The surface this nanobody covered was a helical face of a DUF1798 family protein from Geomicrobium, where hydrophobic side chains lay among acidic ones.

Target sequence: MVQQLRERSLQLLSDVERAKQYHRQKQEGQSFSFEGTILPFVNEVQERVEVWRGEALAFAEENAMNTLNAVQIEHTYENMYVIPTESFQAHVREKRYEERIQAIYYVMELLFDEMNEKSNAD

Starting nanobody: QVKLEESGGGLVQAGGSLRLSCAASGRTSLLKEMGWFRQTPGKERELVAAIIVYDDSTHYADSVKGRFTISRDNAKSTVYLQMNSLKPEDTAVYYCAARTFFGDDLYWGPGTQVTVSS

Modelled complex:
Amino acid sequence: MVQQLRERSLQLLSDVERAKQYHRQKQEGQSFSFEGTILPFVNEVQERVEVWRGEALAFAEENAMNTLNAVQIEHTYENMYVIPTESFQAHVREKRYEERIQAIYYVMELLFDEMNEKSNAD
Amino acid sequence: QVKLEESGGGLVQAGGSLRLSCAASGRTSLLKEMGWFRQTPGKERELVAAIIVYDDSTHYADSVKGRFTISRDNAKSTVYLQMNSLKPEDTAVYYCAARTFFGDDLYWGPGTQVTVSS
């Protein structure tokens, strides 16, 4: 359903913002509990993006997309899968980390544009 | 796009209270952050309070901490600013502002005047 995909996509965008905040705090020297913070957050995001991946691929197939395709969805899945873990690492390649986030936002914006187009097709 | 409309401004005596409201309409599901700024003639707009939509965390300017409270209606795209212990220095036009997940630009309301008399 388009509404489920929309809601899950919003949850993932919020996850990216939370991941960015954790990364900023880590770089400022904050420590995080592995079992209290890191593991629950990583598991939550990875489980959510697994469901999102299936929903997004089905949406793209059903709508014969010209601007959003399965490759972009798979790359977004891969980036979302990695981001929560990398956010807690002090020695992450910062340019690569930022590029993953930018790529996620690019695809998400395309996805929202297409979901709005389908909703307004009447 | 997102449209913002403030209400609740007015004239109040020093020591009094006002509650401002900001209703958002349009693509409100994309909202990331909402807040309040204020401006007096000849000065730049200054941040008063902000709330993060996805976790309700808040931030306040030092000049209003302990006196002002920002809050959000869970079911509505509406934010509130409860202003207590008002001082003449709080006199300003108060603007609601919002930011979405896409783009860096702030959306602004038209503003509401708050006047605190001595």

Numbering ran sequentially along each chain, without an antibody scheme. Every structure and outcome here came from computation, and none was checked by experiment.

At the start, the binder's Leu30 in CDR1 touched target Phe112, while its Lys32 formed a salt bridge with target Glu17. Tyr54 in CDR2 lay against the target's Ser14 and Glu17. In CDR3, Phe101 covered the target's Leu13, Ser14 and Glu17, and Phe102 met its Leu13, Met108, Glu109 and Phe112. Each design was compared with the reference, the best binder so far.

## Design 1: Three conservative edits

Once Lys32Arg + Tyr54Phe + Phe101Tyr was made, the predicted interaction was undermined. All three original residues had touched target Glu17. Despite their similar chemistry, the replacements gave no reliable pose, and no single edit could be blamed.

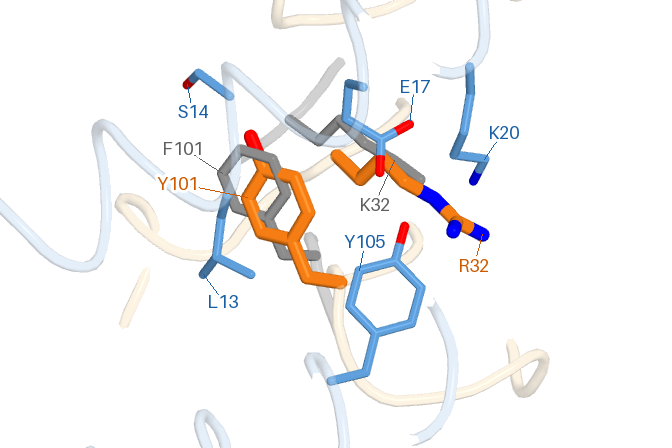
Phe101Tyr and Lys32Arg near target Leu13, Ser14 and Glu17, with old side chains gray, new ones orange and target residues blue. Each close-up shows one of several predicted models, with close polar atoms joined by dashes; the text follows the consensus of the predictions, so the two can differ.

## Design 2: Asparagine in CDR2

With Tyr54Asn, the nanobody became a much weaker binder in the model. No dependable pose emerged, but a short amide probably could not replace the ring's broad contact with target Ser14 and Glu17.

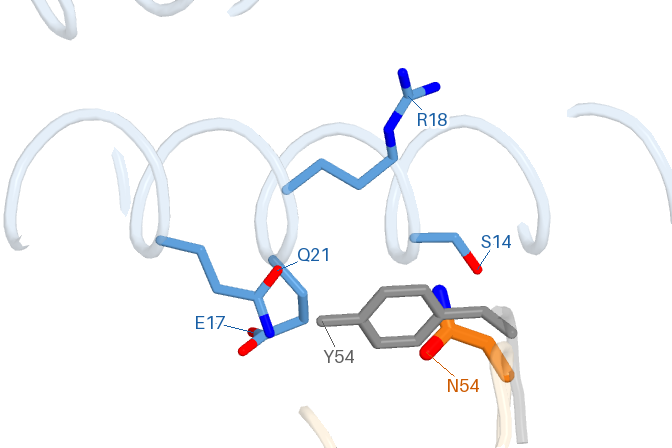
Tyr54Asn beside target Ser14, Glu17, Arg18 and Gln21.

## Design 3: Serine in CDR3

The binder with Phe101Ser was expected to bind far less avidly than the reference. Its placement was uncertain, though serine presumably left target Leu13 without the cover a phenyl ring had provided.

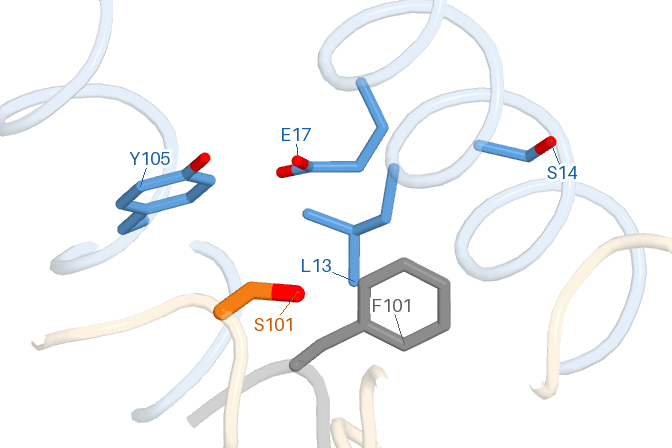
Phe101Ser beside target Leu13, Ser14, Glu17 and Tyr105.

## Design 4: Adding a hydroxyl

Phe102Tyr strengthened the predicted interaction. The ring left the target's Leu13, Met108 and Phe112 to lie against its Tyr105 and Glu109, and hydrogen-bonded to that glutamate, a natural partner for a hydroxyl.

The pose shifted too. Binder Arg27 gained a salt bridge to target Glu109, binder Ser29 a hydrogen bond to target Asp113, and binder Leu30 a contact with target Tyr105, while binder Phe101 left target Ser14. This design became the reference.

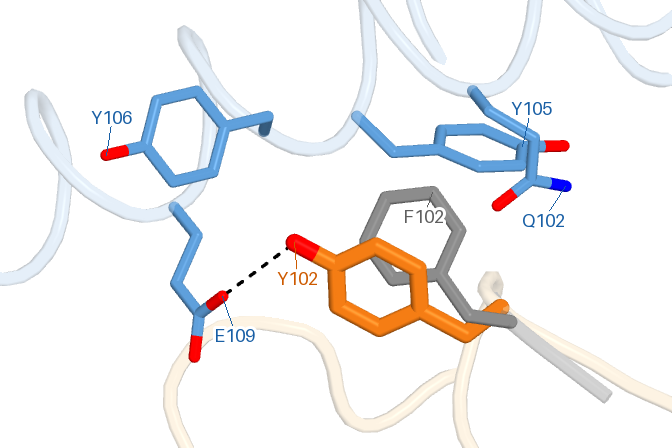
Phe102Tyr near target Tyr105 and Glu109, with the old binder superimposed on the new pose.

## Design 5: Methionine in CDR1

Once Leu30Met was introduced, the nanobody became a tighter binder by prediction. Leucine had by then touched the target's Tyr105, Met108, Glu109 and Phe112. Methionine kept these and added Leu13, plausibly because its longer, flexible chain fitted the hydrophobic patch better. The edit was carried forward.

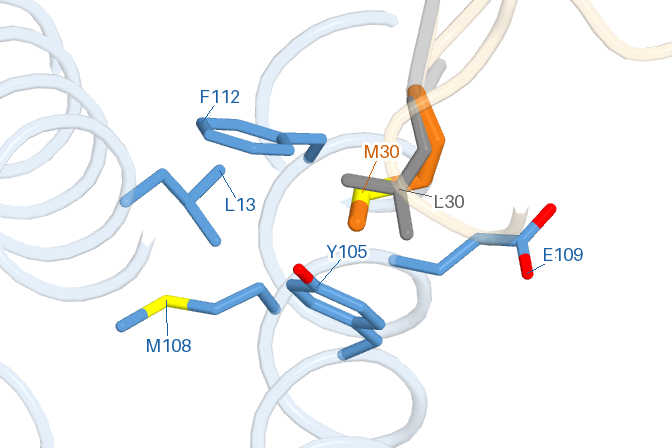
Leu30Met among target Leu13, Tyr105, Met108, Glu109 and Phe112.

## Design 6: Polar edits in CDR2 and CDR3

The binder with Ile52Lys + Thr100Asn + Gly103Ser was expected to bind more avidly than the reference, and replaced it. None of these positions steadily touched the target, before or after. However, binder Tyr102 gained a hydrogen bond to the backbone of target Tyr105, suggesting that the edits together adjusted the loop.

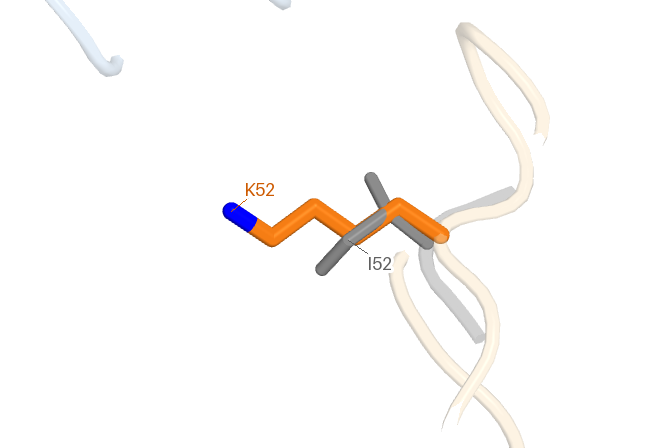
Ile52Lys, with no target residue close enough to draw.

## Design 7: Removing a hydroxyl

Once Tyr102Phe was made, the modelled interaction was badly undermined. Both of the tyrosine's hydrogen bonds vanished, and the ring returned to the target's Leu13, Met108 and Phe112 as the pose shifted. Binder Arg27 traded target Glu109 for Asp113, while binder Ser29 and Met30 lost target Asp113 and Leu13, respectively. The hydroxyl seemed to anchor the whole arrangement.

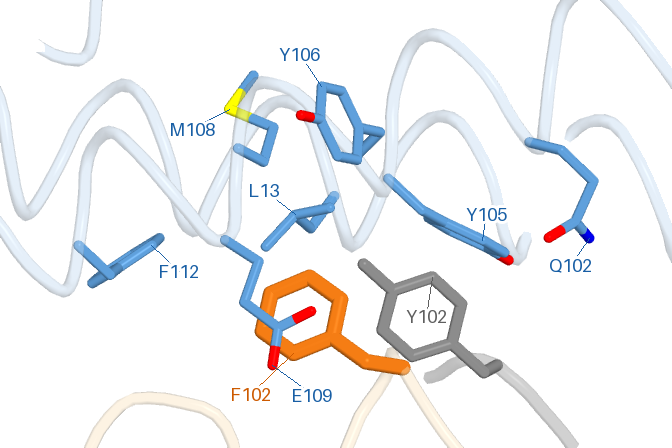
Tyr102Phe near target Leu13, Tyr105, Glu109 and Phe112.

## Design 8: Tryptophan with two CDR1 edits

Arg27Leu + Ser29Lys + Tyr102Trp produced a much weaker predicted binder. The original residues had all made polar bonds, to target Glu109, Asp113 and the Tyr105 backbone. Leucine could not form a salt bridge and tryptophan lacked the hydroxyl, but without a trustworthy pose the cause stayed open.

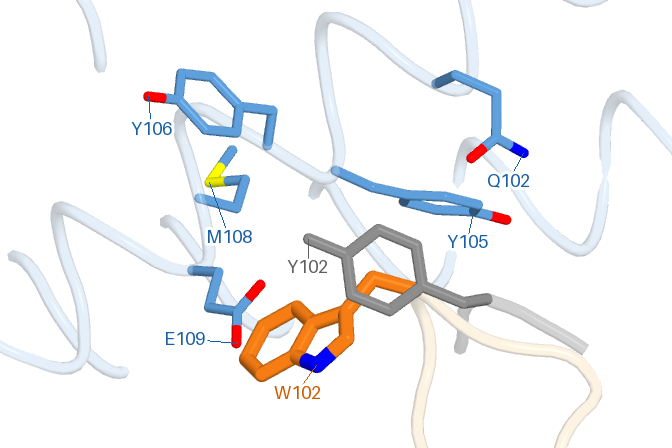
Tyr102Trp near target Tyr105, Tyr106 and Glu109.

## Design 9: Moving rings and charges

The binder with Lys32Phe + Phe101Asp + Tyr102Phe was expected to bind far less avidly, and could not be placed with confidence. Besides removing the hydroxyl again, the edits took away the positive partner of target Glu17 and put an acid where a ring had touched that glutamate, inviting repulsion.

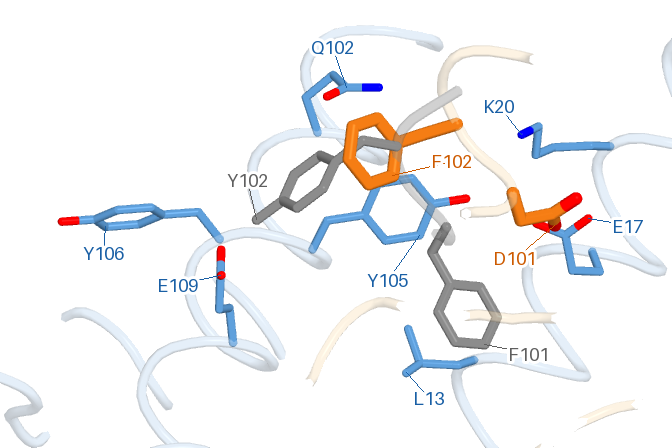
Tyr102Phe and Phe101Asp near target Glu17, Tyr105 and Glu109, with the variant superimposed on the earlier pose.

## Design 10: Polar edits in CDR1 and CDR2

Once Met30Asn + Lys32Asn + Tyr54His was made, the computed interaction was severely undermined. No convincing pose remained. The likely costs were methionine's hydrophobic packing, the salt bridge to target Glu17, and the tyrosine's contact with target Leu10 and Ser14.

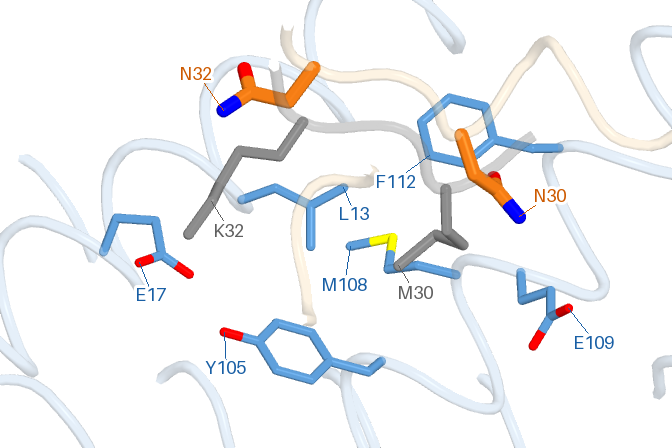
Met30Asn and Lys32Asn near target Leu13, Glu17 and Phe112.

## Design 11: Arginine in CDR3

With Met30Leu + Tyr102Arg + Asp105Gln, the nanobody became a much weaker binder in the model. Arginine touched target Tyr105 and Tyr106 and formed a salt bridge with Glu109, but lacked the backbone hydrogen bond. Leucine lost target Leu13 and Met108, and binder position 105 had no steady contact either way. A new charge pair was apparently not enough.

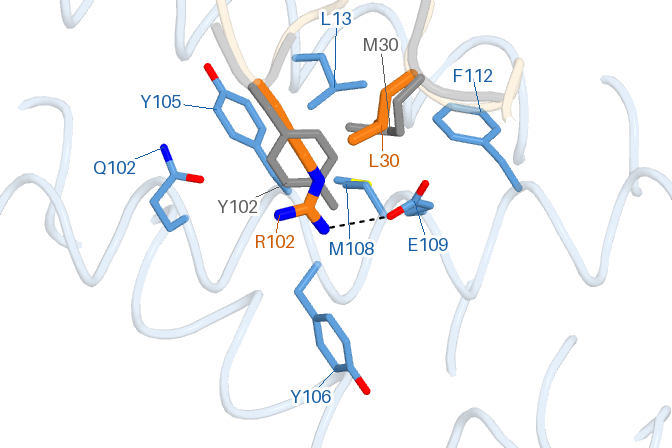
Met30Leu and Tyr102Arg near target Leu13, Tyr105, Met108 and Glu109.

## Design 12: Small changes within the loops

The binder with Val53Thr + Arg99Lys + Asn100Thr was expected to bind more avidly, and became the reference. Neither the old nor the new residues held steady contact with the target, and binder Tyr54 lost target Leu10. The contacts did not explain the gain.

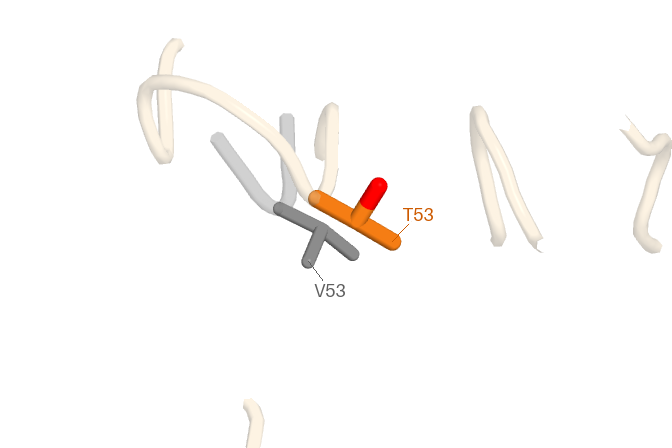
Val53Thr, with no target residue near enough to show.

## Design 13: Asparagine in CDR3

Tyr102Asn greatly undermined the predicted interaction. Asparagine still touched target Tyr105 and hydrogen-bonded to Glu109, but lost the backbone bond and the packing against that glutamate. Binder Ser29 left target Asp113 for Phe112 and Asn116, while binder Arg27 gained a salt bridge to Asp113. A hydrogen-bond donor seemed insufficient without tyrosine's ring and reach.

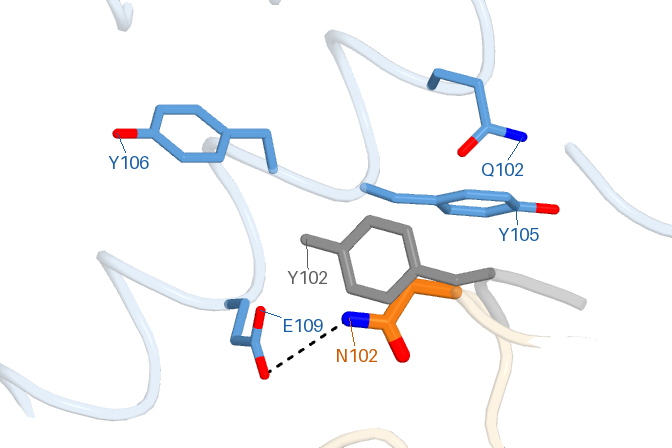
Tyr102Asn near target Gln102, Tyr105 and Glu109.

## Design 14: Edits in all three loops

Once Lys32Asn + Tyr54Phe + Tyr102Leu was introduced, the nanobody became a far weaker predicted binder. Asparagine only grazed target Glu17, losing the salt bridge. Phenylalanine kept target Ser14 and Glu17 and added Gln21. Leucine rested against target Tyr105 and Glu109 but could not hydrogen-bond, and binder Ser29 lost its bond to target Asp113. Packing apparently could not replace these polar links.

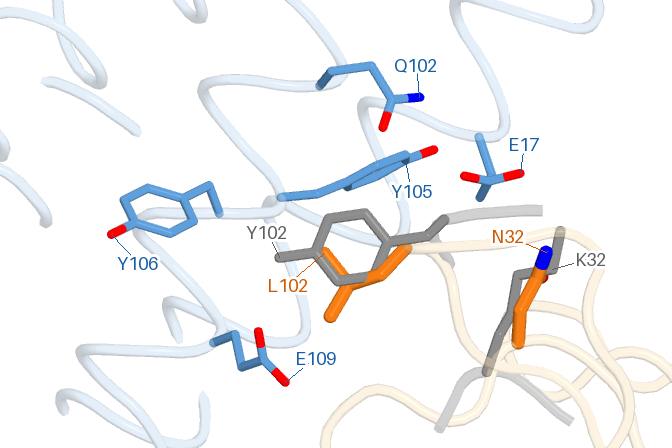
Tyr102Leu and Lys32Asn near target Glu17, Tyr105 and Glu109.

## Design 15: Lysine in CDR3 with two other edits

The binder with Arg27Phe + Tyr54Asn + Tyr102Lys was expected to bind much less avidly than the reference. No reliable pose was found. The edits replaced both binder residues that had bonded to target Glu109, and repeated the ring removal that had been costly alone at position 54.

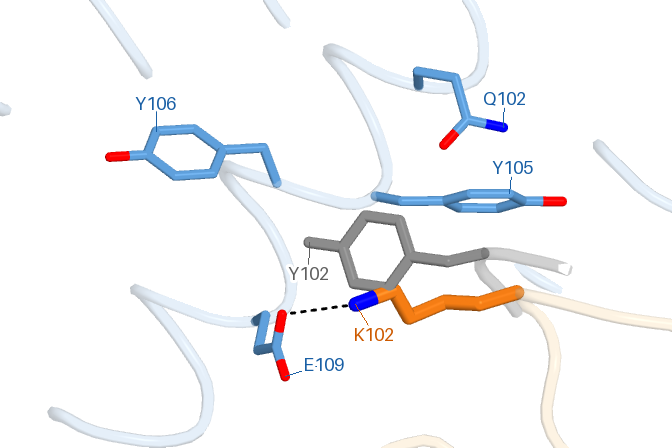
Tyr102Lys near target Tyr105, Tyr106 and Glu109.

## Design 16: Restoring three starting residues

Once Met30Leu + Thr53Val + Ser103Gly was made, the modelled interaction was sharply undermined. Leucine lost target Leu13. Binder positions 53 and 103 still had no steady target contact, yet binder Tyr102 lost its bond to the backbone of target Tyr105. Both losses may have contributed.

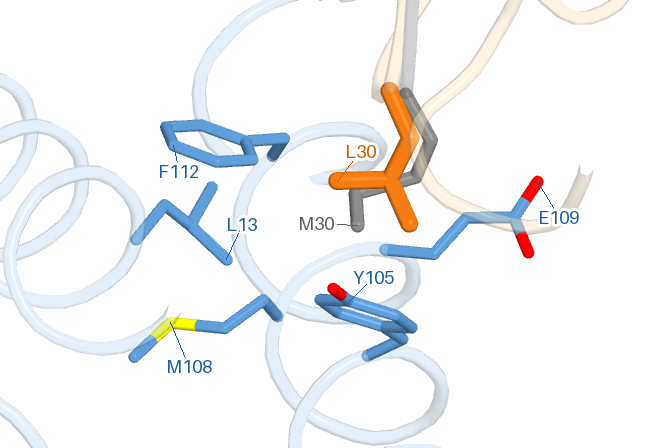
Met30Leu among target Leu13, Tyr105, Met108 and Phe112.

## Design 17: Two leucines and a threonine

With Met30Leu + Glu33Leu + Ser103Thr, the nanobody became a weaker binder by prediction. Here leucine 30 reached target Leu13 but lost Tyr105, while binder positions 33 and 103 remained without steady contacts. Binder Tyr102 again lost its backbone bond. That suggested a supporting role for Ser103, although no design changed it alone.

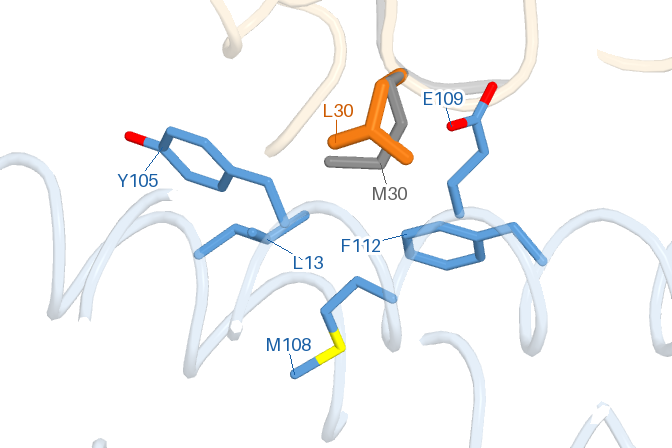
Met30Leu beside target Leu13, Tyr105, Glu109 and Phe112.

## What this target wanted

The best overall was design 12, carrying Leu30Met + Ile52Lys + Val53Thr + Arg99Lys + Phe102Tyr + Gly103Ser. Its interface was modelled with confidence, and it was predicted to bind far better than the starting nanobody.

Final sequence: QVKLEESGGGLVQAGGSLRLSCAASGRTSMLKEMGWFRQTPGKERELVAAIKTYDDSTHYADSVKGRFTISRDNAKSTVYLQMNSLKPEDTAVYYCAAKTFYSDDLYWGPGTQVTVSS

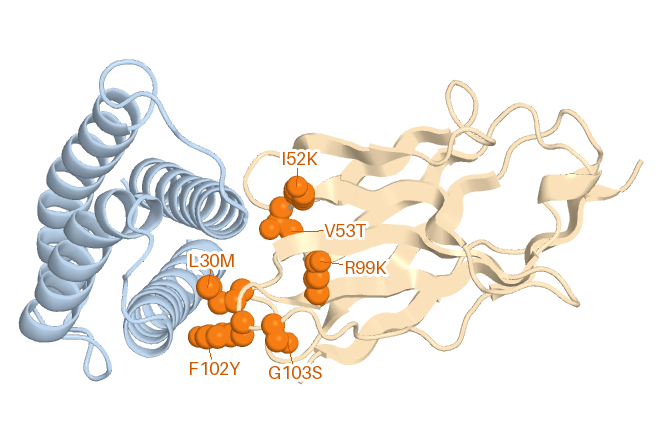
The final complex, with the target pale blue, the binder pale orange and side chains that differ from the start as orange spheres.

The predictions favored tyrosine at binder position 102, combining ring packing with hydrogen bonds to target Glu109 and the Tyr105 backbone. At 30 they favored methionine, spanning the target's Leu13, Tyr105, Met108, Glu109 and Phe112. Binder Phe101 and Tyr54 supplied aromatic cover around the target's Leu13, Ser14 and Glu17.

The target's acids were met by positive charges or hydrogen-bond donors: binder Arg27 for Glu109, Ser29 for Asp113 and Lys32 for Glu17, although that lysine also sat near the like-charged target Lys20. These three were only edited in combinations, so their individual worth was less certain.

The predictions argued against replacing binder Tyr102, shortening Met30, or putting small polar residues at 54 or 101. They also favored keeping the supporting loop residues, including Ser103, which seemed to matter without steadily touching the target.